# Antibody Fv variants against a bacterial Aha1-like protein

The target is a bacterial Activator of Hsp90 ATPase homologue 1/2-like C-terminal domain-containing protein.

Target sequence (residues written without a prefix): MPSHALRHVVNITGDAAKVHGALTTLEGLKGWTMAEVSGKGGVGSQWTLKYPSGPTFVWEVTAQDDHKVAWKCASGPGDSAGTTVTFDLGKTPHGRVQIAFSHAGWPHQQGNFDKCNALWGMMLHHLRSYVEKGKVAPAYS

Starting Fv (heavy chain H: and light chain L:, each numbered sequentially): VH: QVQLVQSGAEVKKPGASVKVSCKAFGYNFLFTYIHWVRQAPGQGLEWVGWIFNASGYTNYAQKFQGRVTMTRDTSISTAYMELSRLRSDDTAVYYCAREIFGDNYFDIWGQGTMVTVSS VL: DIQMTQSPSSVSASVGDRVTIACRASESVLSKLNWYQQRPGKAPQLLIYAASNLQSGVPSRFSGSGSGTDFTLTINSLQPEDFATYYCQQFFSTYLTFGGGTKLEIK

The predicted pose of the binder on its target:
Amino acid sequence: MPSHALRHVVNITGDAAKVHGALTTLEGLKGWTMAEVSGKGGVGSQWTLKYPSGPTFVWEVTAQDDHKVAWKCASGPGDSAGTTVTFDLGKTPHGRVQIAFSHAGWPHQQGNFDKCNALWGMMLHHLRSYVEKGKVAPAYS
Amino acid sequence: QVQLVQSGAEVKKPGASVKVSCKAFGYNFLFTYIHWVRQAPGQGLEWVGWIFNASGYTNYAQKFQGRVTMTRDTSISTAYMELSRLRSDDTAVYYCAREIFGDNYFDIWGQGTMVTVSS
Amino acid sequence: DIQMTQSPSSVSASVGDRVTIACRASESVLSKLNWYQQRPGKAPQLLIYAASNLQSGVPSRFSGSGSGTDFTLTINSLQPEDFATYYCQQFFSTYLTFGGGTKLEIK
């Protein structure tokens, strides 16, 4: 059975530890995801991202080290359950933090695949703004 | 009361443009899609496209690429559809409809806006 | 685009009858198929989503079944308010399409 992935690359000027903290802590996730966030963090834990009048995603943390943060979708709309998200952290030649992002394991590229591709593009720009400028993307209620 | 309220009927000449509005009440507009669906007199339903309100990203049916523009103003919870270079076969009722992100159905519809294109 | 074909295009029936309406997709849409009811002069309303799930507030006399390419809407024990036009809609593709509609008329 074919498996599909959407991918983004974002370059962030700032401290690698601050980028990592944005992906791994409650305060960090509240800063850029635009969701009502709950969870403890750490491998084996779950993040719940609730969007008012919108979807609820439950992400299980499957990997978390200095260079990689990975989540598995435990619950979400459409075909998103069972898909995986990976943030691979690296550096550009000029010292910026580079995130190679993927959201993989989709059974097809229709419907919610396209919608999530667009959503991740928007969210990753919020992540960059949060790290570079301290700008918090508010939860919508 | 959750509802979508559309702008009033329009009469246009061929070659003109029309812009229809769709104002949302009673729910959080941002993490929803507004879809546009038209229905020519006596005919079935035809999907025109969608806008995701949080991002402003759009997806248009192939038939309308290059002639339709969908926008929104999040400060007033309003979506817009503009159709250009109108032809007589664009005469239809234009509906807006809500999809909550990821639900894959239209749960709330506007009342419809009649657009008549005639010489 | 995925073509959706409904049959019959119209049907006459009496209050209390059982009616079935078919919808066929030109290629598999899995279970990503919705049914809408449109009463004369009104906007469509959702009846069934994802092939078989009744929307909140829809009477249990409505049911949907099918997957892949072949789908059926069934109305058991027709009521006067059920005389309307019914549309299927696939929500699988990047480009959404509707069936041509089935008009249900009182005999």
């Amino acid at each position: 059975m074919p498996s599909h992935a959407l991918r983004h690359v974002v370059n962030i000027t700032g401290d690698a530890a601050k980028v990592h903290g944005a992906l791994t802590t409650l305060e960090g996730l509240k800063g850029w995801t635009m969701a009502e966030v709950s969870g403890k963090g750490g491998v084996g834990s779950q993040w719940t991202l609730k969007y008012p009048s919108g979807p609820t995603f439950v992400w299980e943390v499957t990997a978390q080290d200095d260079h990689k943060v990975a989540w598995k979708c435990a619950s979400g709309p459409g075909d998103s359950a069972g898909t995986t998200v990976t943030f691979d952290l690296g550096k550009t030649p000029h010292g910026r933090v580079q995130i190679a992002f993927s959201h993989a394991g989709w059974p097809h590229q229709q419907g919610n695949f396209d919608k999530c591709n667009a959503l991740w593009g928007m969210m990753l720009h919020h992540l960059r703004s949060y790290v570079e400028k301290g700008k918090v993307a508010p939860a919508y209620s | 009361q959750v509802q979508l309220v559309q702008s009033g009927a329009e009469v246009k000449k061929p070659g003109a443009s029309v812009k229809v509005s769709c104002k949302a009440f009673g729910y959080n507009f941002l993490f929803t899609y507004i879809h546009w669906v038209r229905q020519a007199p006596g005919q079935g339903l035809e999907w025109v496209g969608w806008i995701f309100n949080a991002s402003g990203y759009t997806n248009y049916a192939q038939k309308f690429q290059g002639r339709v523009t969908m926008t929104r103003d999040t400060s007033i919870s309003t979506a817009y559809m503009e159709l250009s270079r109108l032809r007589s076969d664009d005469t239809a009722v234009y509906y807006c409809a809500r999809e909550i992100f990821g639900d894959n159905y239209f749960d709330i519809w506007g009342q419809g806006t009649m657009v008549t294109v005639s010489s | 685009d995925i073509q959706m074909t409904q049959s019959p295009s119209s049907v006459s029936a009496s209050v209390g009858d059982r009616v079935t309406i078919a919808c066929r997709a030109s290629e598999s849409v899995l279970s990503k198929l919705n049914w809408y009811q449109q009463r004369p002069g009104k906007a469509p309303q959702l009846l069934i989503y994802a092939a078989s799930n009744l929307q909140s507030g829809v009477p249990s006399r409505f049911s949907g079944s099918g997957s892949g390419t072949d789908f059926t809407l069934t109305i058991n024990s027709l009521q006067p308010e059920d005389f309307a036009t019914y549309y299927c809609q696939q929500f699988f593709s990047t480009y959404l399409t509707f069936g041509g509609g089935t008009k249900l008329e009182i005999k």

Nothing here has been assayed; every structure and every effect on binding is a model's prediction.

## Design 1: H:101 and L:93

If the binder is given F to M at position H:101 and S to H at position L:93, it will likely bind the target far worse. In the starting Fv, which serves as the template, H:F101 of CDR-H3 rests against P55, K115, C116 and L119, while L:S93 only grazes Q110. The variant cannot be placed on the target with confidence, so there are no new contacts to compare. Losing the well-surrounded aromatic ring is a plausible cause, but neither change is tested alone. The template stays.

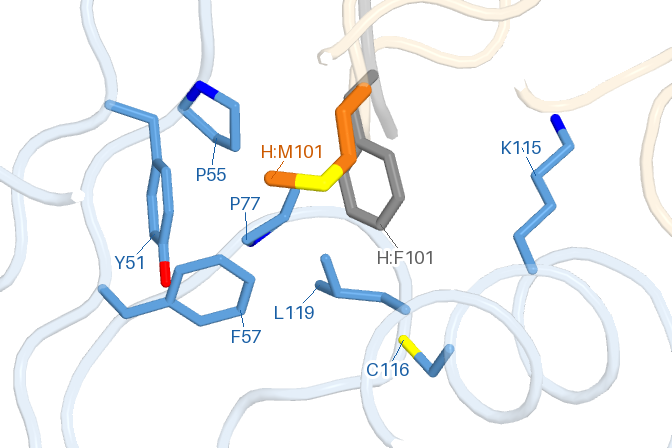
F to M at position H:101, with the old side chain in gray, the new one in orange, and target residues including P55, K115, C116 and L119 in blue. Only one of the repeated predictions is pictured each time, with dashes for its possible hydrogen bonds; the text counts only contacts that most of the models share.

## Design 2: H:103

Comment on D to Y at position H:103: it seems to help predicted binding. The aspartate in CDR-H3 has no lasting contact with the target, whereas the tyrosine lies against P55 and P77. Its neighbor H:N104 also gains a hydrogen bond to N112. Aromatic rings stack well on prolines, so the change probably puts an unused nonpolar surface to work. This design becomes the template.

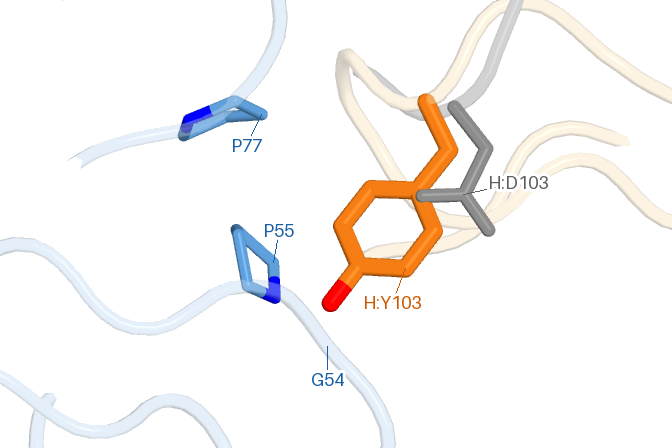
D to Y at position H:103, with target residues G54, P55 and P77.

## Design 3: H:29 and L:94

With F to I at position H:29 and T to N at position L:94, the modelled interaction gains a great deal of strength over the template. Neither residue at H:29 makes steady contact with the target. In CDR-L3, L:T94 only brushes Q110 and D114 in the template. L:N94 hydrogen-bonds to Q110 through its own backbone, bonds to the backbone of G111, and both bonds to and rests against D114. Elsewhere, H:L30 reaches M34 and H:N104 loses its bond to K115.

The new polar network is the more visible explanation, though an indirect contribution from H:29 cannot be excluded. Both changes enter the template.

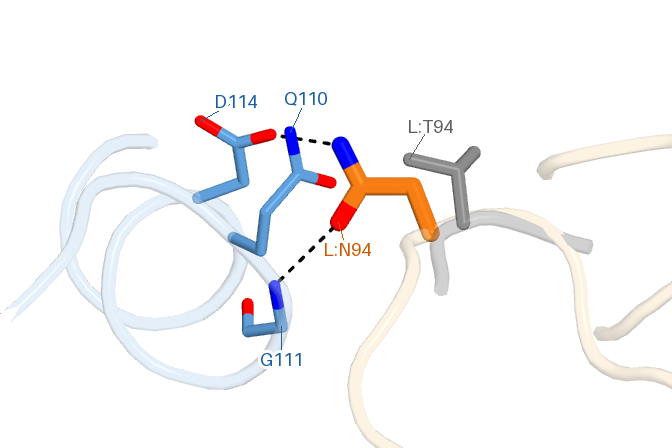
T to N at position L:94, with target residues Q110, G111 and D114.

## Design 4: H:104

With N to H at position H:104, engagement of the target is predicted to wane sharply. The histidine still hydrogen-bonds to N112 and now presses against it too, and H:N28 picks up Y140. However, the backbone of H:G102 loses its bond to N112, and H:L30 leaves M34. The larger ring may crowd N112 and unsettle the way CDR-H3 sits there. The template keeps its asparagine.

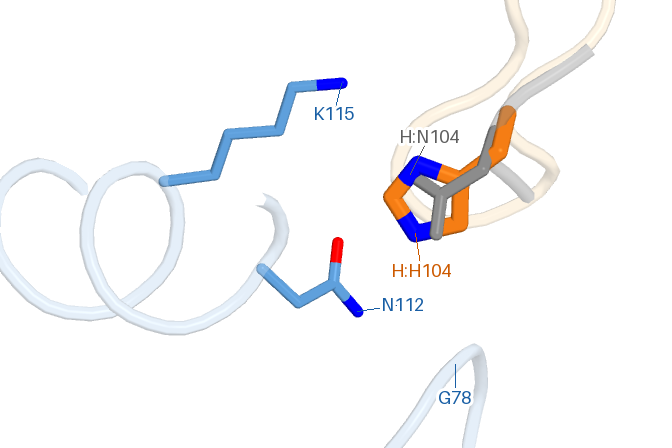
N to H at position H:104, with target residues G78, N112 and K115.

## Design 5: H:28 and H:30

The computed effect on binding of N to F at position H:28 and L to Y at position H:30, judged against the template, is about neutral. H:F28 trades contact with P52 for Y140 and keeps the backbone hydrogen bond to S53, which needs no particular side chain. H:Y30 holds on to M34 and adds Y140, while H:F101 loses F57. Extra aromatic surface in this part of CDR-H1 appears to bring no net benefit, and neither change is kept.

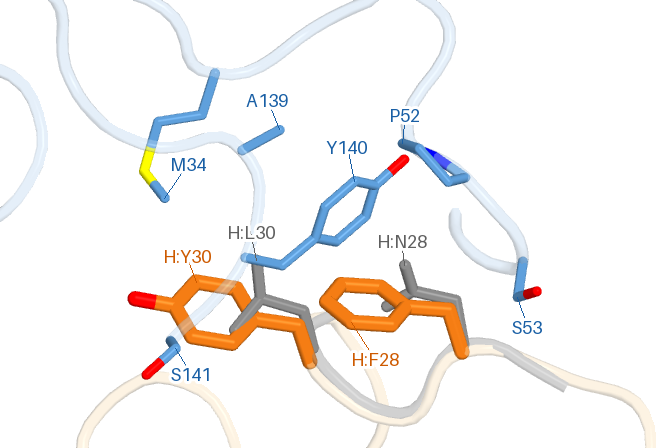
N to F at position H:28 and L to Y at position H:30, with target residues including M34, P52, S53 and Y140.

## Design 6: L:94

Binding-wise, the variant with N to W at position L:94 is predicted to be impaired. Tryptophan still leans on D114 but gives up the hydrogen bonds to Q110, G111 and D114. New contacts between H:N28 and Y140, and a restored bond from H:N104 to K115, do not make up the difference. This polar patch seems better served by a compact amide, which can both donate and accept hydrogen bonds, than by a bulky ring. L:N94 stays in the template.

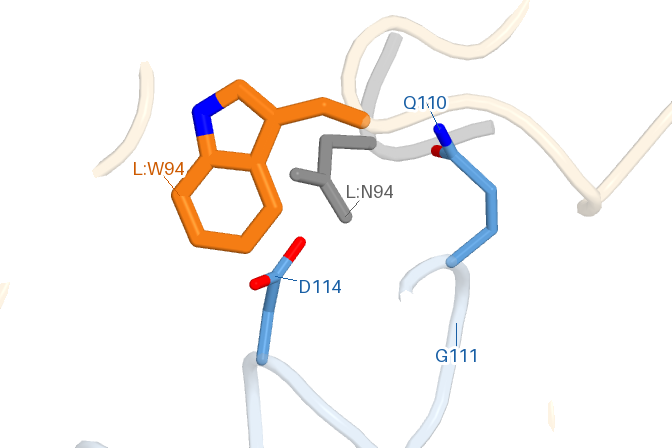
N to W at position L:94, with target residues Q110, G111 and D114.

## Design 7: H:31 and L:92

Given F to L at position H:31 and F to V at position L:92, the binder is expected to hold the target far less well. H:F31 spans a hydrophobic patch formed by M34, Y51, L119 and M123, of which leucine reaches only Y51. L:F92 covers H108 and Q110, and valine retains only Q110. The contacts of H:L30 with M34, H:Y57 with A118 and H:F101 with F57 also go, although H:N104 regains K115.

Both smaller side chains probably leave target surface uncovered, but their shares of the loss cannot be separated. The template stands.

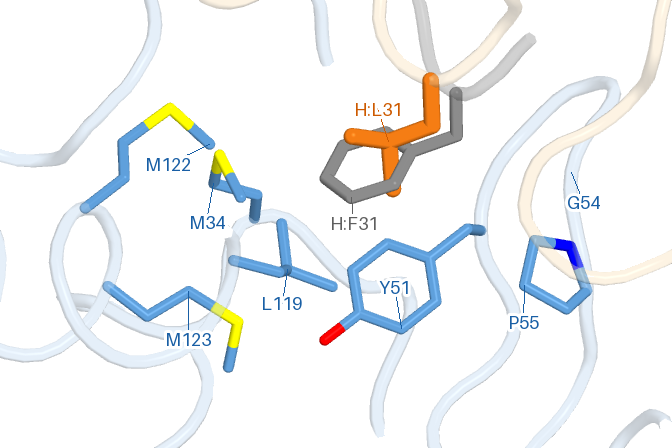
F to L at position H:31, with target residues including M34, Y51, L119 and M123.

## Design 8: H:28 and H:52

Comment on N to S at position H:28 with F to W at position H:52: the pair seems to hurt predicted binding badly. Serine preserves the backbone bond to S53 but no longer meets P52. In CDR-H2, H:F52 sits against L119, whereas the larger tryptophan hardly reaches it. H:L30 also loses M34. The indole may not fit where the phenyl ring does, though the serine could contribute as well. Neither change is carried forward.

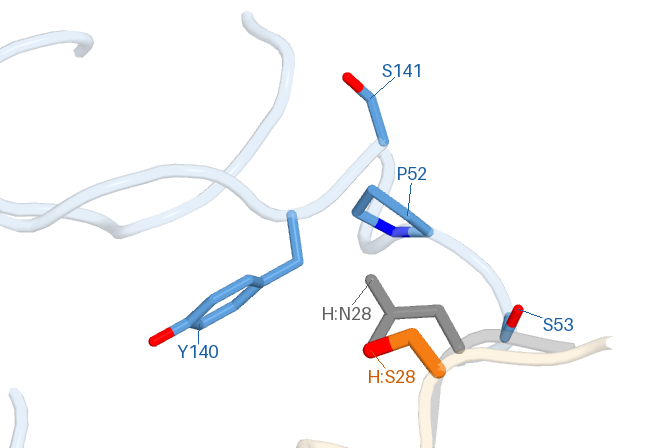
N to S at position H:28, with target residues P52, S53, Y140 and S141.

## Design 9: H:52

With F to Y at position H:52, the modelled interaction loses much of its strength against the template. Only a hydroxyl is added, yet the ring now just skims L119. H:F31 loses L119 and M123, and H:L30 loses M34. Since tyrosine and tryptophan both loosen the contact with L119, this spot probably has little tolerance for anything larger or more polar than phenylalanine. The template keeps H:F52.

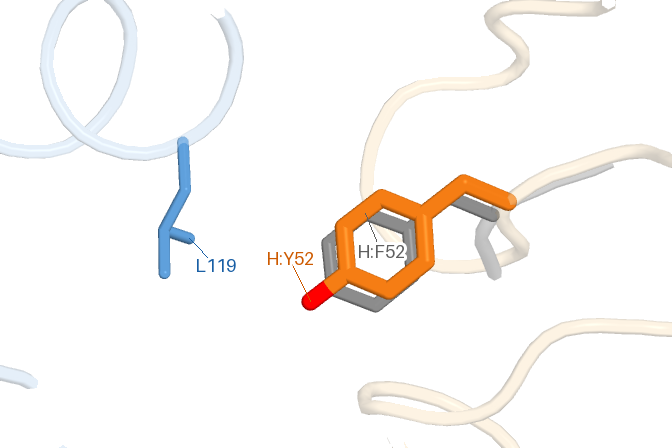
F to Y at position H:52, with target residue L119.

## Design 10: H:102

With G to E at position H:102, predicted engagement of the target persists almost unchanged. The glycine's backbone bond to N112 gives way to a side chain that lies along P77, N112 and C116 and hydrogen-bonds to S80. L:K32 gains H108, but H:L30 loses M34, H:A54 loses M122 and L:F92 loses Q110. There appears to be room for a side chain here, with gains and losses roughly cancelling. Glycine remains in the template.

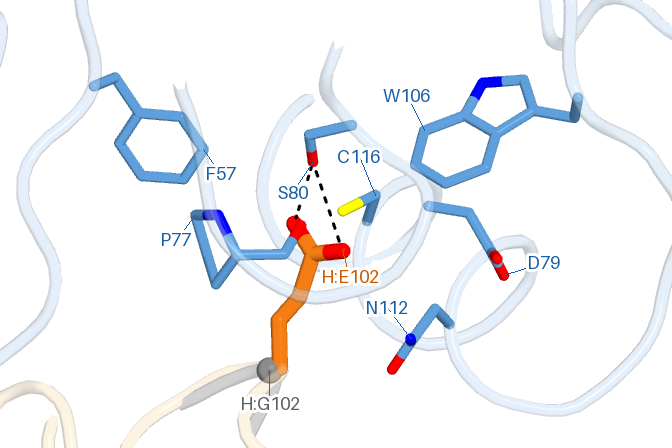
G to E at position H:102, with target residues including P77, S80, N112 and C116.

## Design 11: H:100

The effect of I to N at position H:100 on predicted binding, judged against the template, is a large reduction. Both residues touch G54, and H:F31 even gains M122, so the contacts do not explain the result. Isoleucine may support the shape of CDR-H3, or the amide may be buried without a hydrogen-bonding partner. The change is dropped.

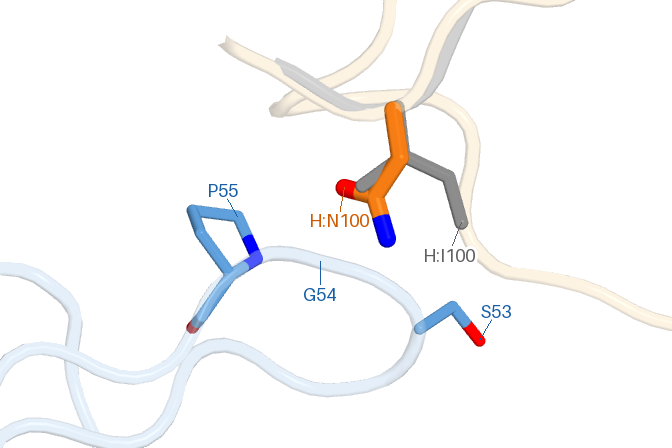
I to N at position H:100, with target residues S53, G54 and P55.

## Design 12: H:33

Binding-wise, the variant with Y to L at position H:33 is predicted to be improved. Leucine contacts K115, as tyrosine does, so the differences lie around it. H:W50 now meets K115 too, and H:F31 and H:S55 both reach M122, while H:L30 lets go of M34. A smaller nonpolar side chain may let the heavy chain settle closer to the target helix while still covering the lysine's hydrocarbon stem. This design becomes the template.

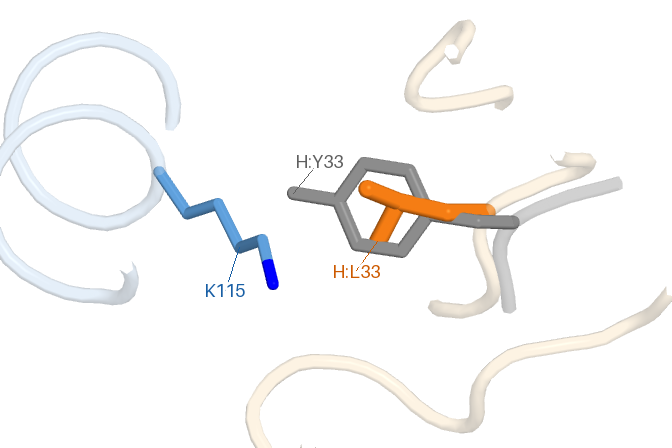
Y to L at position H:33, with target residue K115.

## Design 13: H:33

If the binder is given L to I at position H:33, it is expected to bind the target much as before. Isoleucine maintains the contact with K115, and the only loss is between H:F101 and F57. A medium-sized aliphatic residue seems to suit this position wherever it branches. The template keeps leucine.

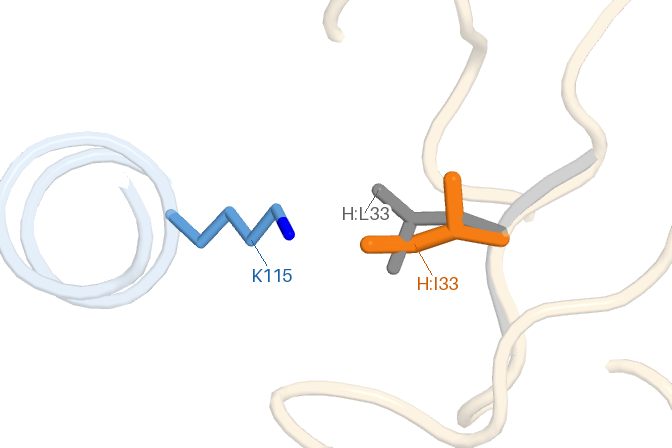
L to I at position H:33, with target residue K115.

## Design 14: L:30

Comment on L to E at position L:30: it seems not to matter for predicted binding. Leucine and glutamate each make only glancing contact with H108, and no other contact shifts. This CDR-L1 position probably lies at the rim of the interface, where a charge can stay in water. The template is unchanged.

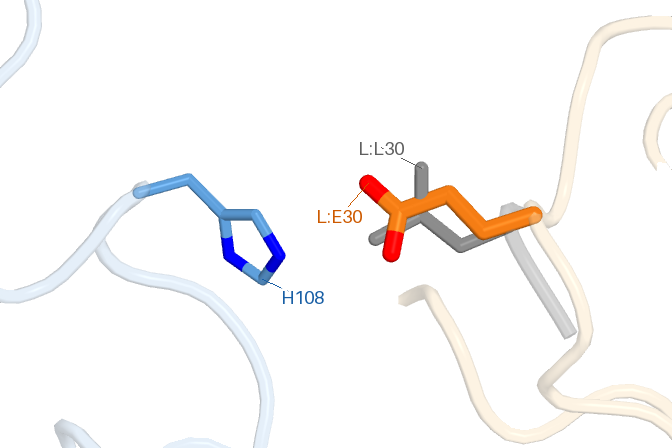
L to E at position L:30, with target residue H108.

## Design 15: H:31

With F to Y at position H:31, the computed interaction loses strength against the template. Tyrosine keeps M34 and Y51 but loses the helix residues L119, M122 and M123, and H:S55 also parts from M122. The hydroxyl is probably hard to accommodate among these nonpolar side chains. Leucine in design 7 also misses the helix, which suggests that the patch needs both the reach and the hydrophobicity of phenylalanine. The change is not kept.

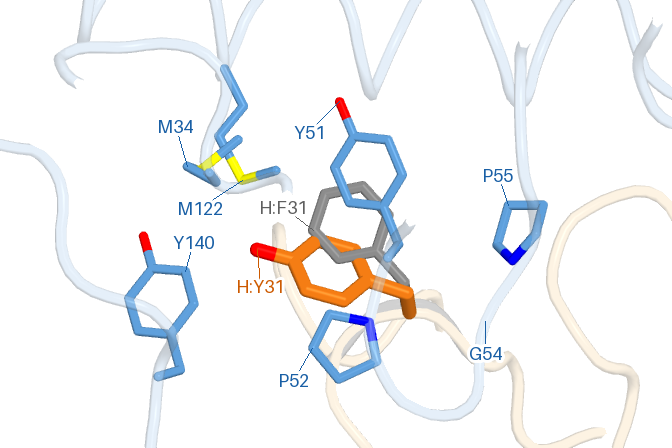
F to Y at position H:31, with target residues including M34, Y51, M122 and Y140.

## The best-ranked design

Design 12 ranks highest, with a confidently modelled interface and far better predicted binding than the starting Fv. It carries F to I at position H:29, Y to L at position H:33, D to Y at position H:103 and T to N at position L:94.

Final sequence: VH: QVQLVQSGAEVKKPGASVKVSCKAFGYNILFTLIHWVRQAPGQGLEWVGWIFNASGYTNYAQKFQGRVTMTRDTSISTAYMELSRLRSDDTAVYYCAREIFGYNYFDIWGQGTMVTVSS VL: DIQMTQSPSSVSASVGDRVTIACRASESVLSKLNWYQQRPGKAPQLLIYAASNLQSGVPSRFSGSGSGTDFTLTINSLQPEDFATYYCQQFFSNYLTFGGGTKLEIK

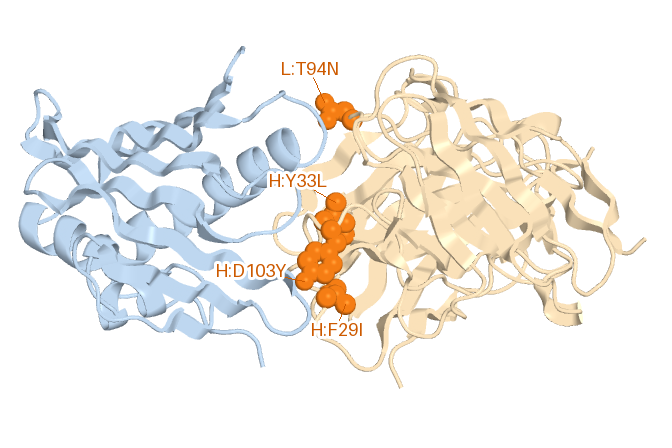
The whole final complex, with the target in pale blue, the binder in pale orange and the side chains that differ from the start as orange spheres.

## What this target wants from a binder

The predictions favor a closely fitted hydrophobic center against the target's helical stretch from K115 to M123. Phenylalanine suits H:31 and H:52, and probably H:101, although that position is changed only as part of a pair. Leucine or isoleucine at H:33 lies against K115, which also forms a salt bridge with H:E99. Nearby, isoleucine at H:100 covers G54 and P55, and an aromatic ring at H:103 covers P55 and P77.

Along the polar stretch from Q110 to D114, the predictions favor small hydrogen-bonding side chains, with asparagine at both L:94 and H:104. L:F92 against H108 and Q110, and the salt bridge from L:K32 to D79, complete this side, though neither that ring nor either salt bridge is tested on its own. The changes at L:30 and H:102, and the aromatic pair at H:28 and H:30, are tolerated without predicted gain.

The changes to avoid, by these predictions, are a hydroxyl on H:F31 or H:F52, a polar residue at H:100, a ring in place of the asparagine at L:94 or H:104, and shrinking H:F31 and L:F92 together.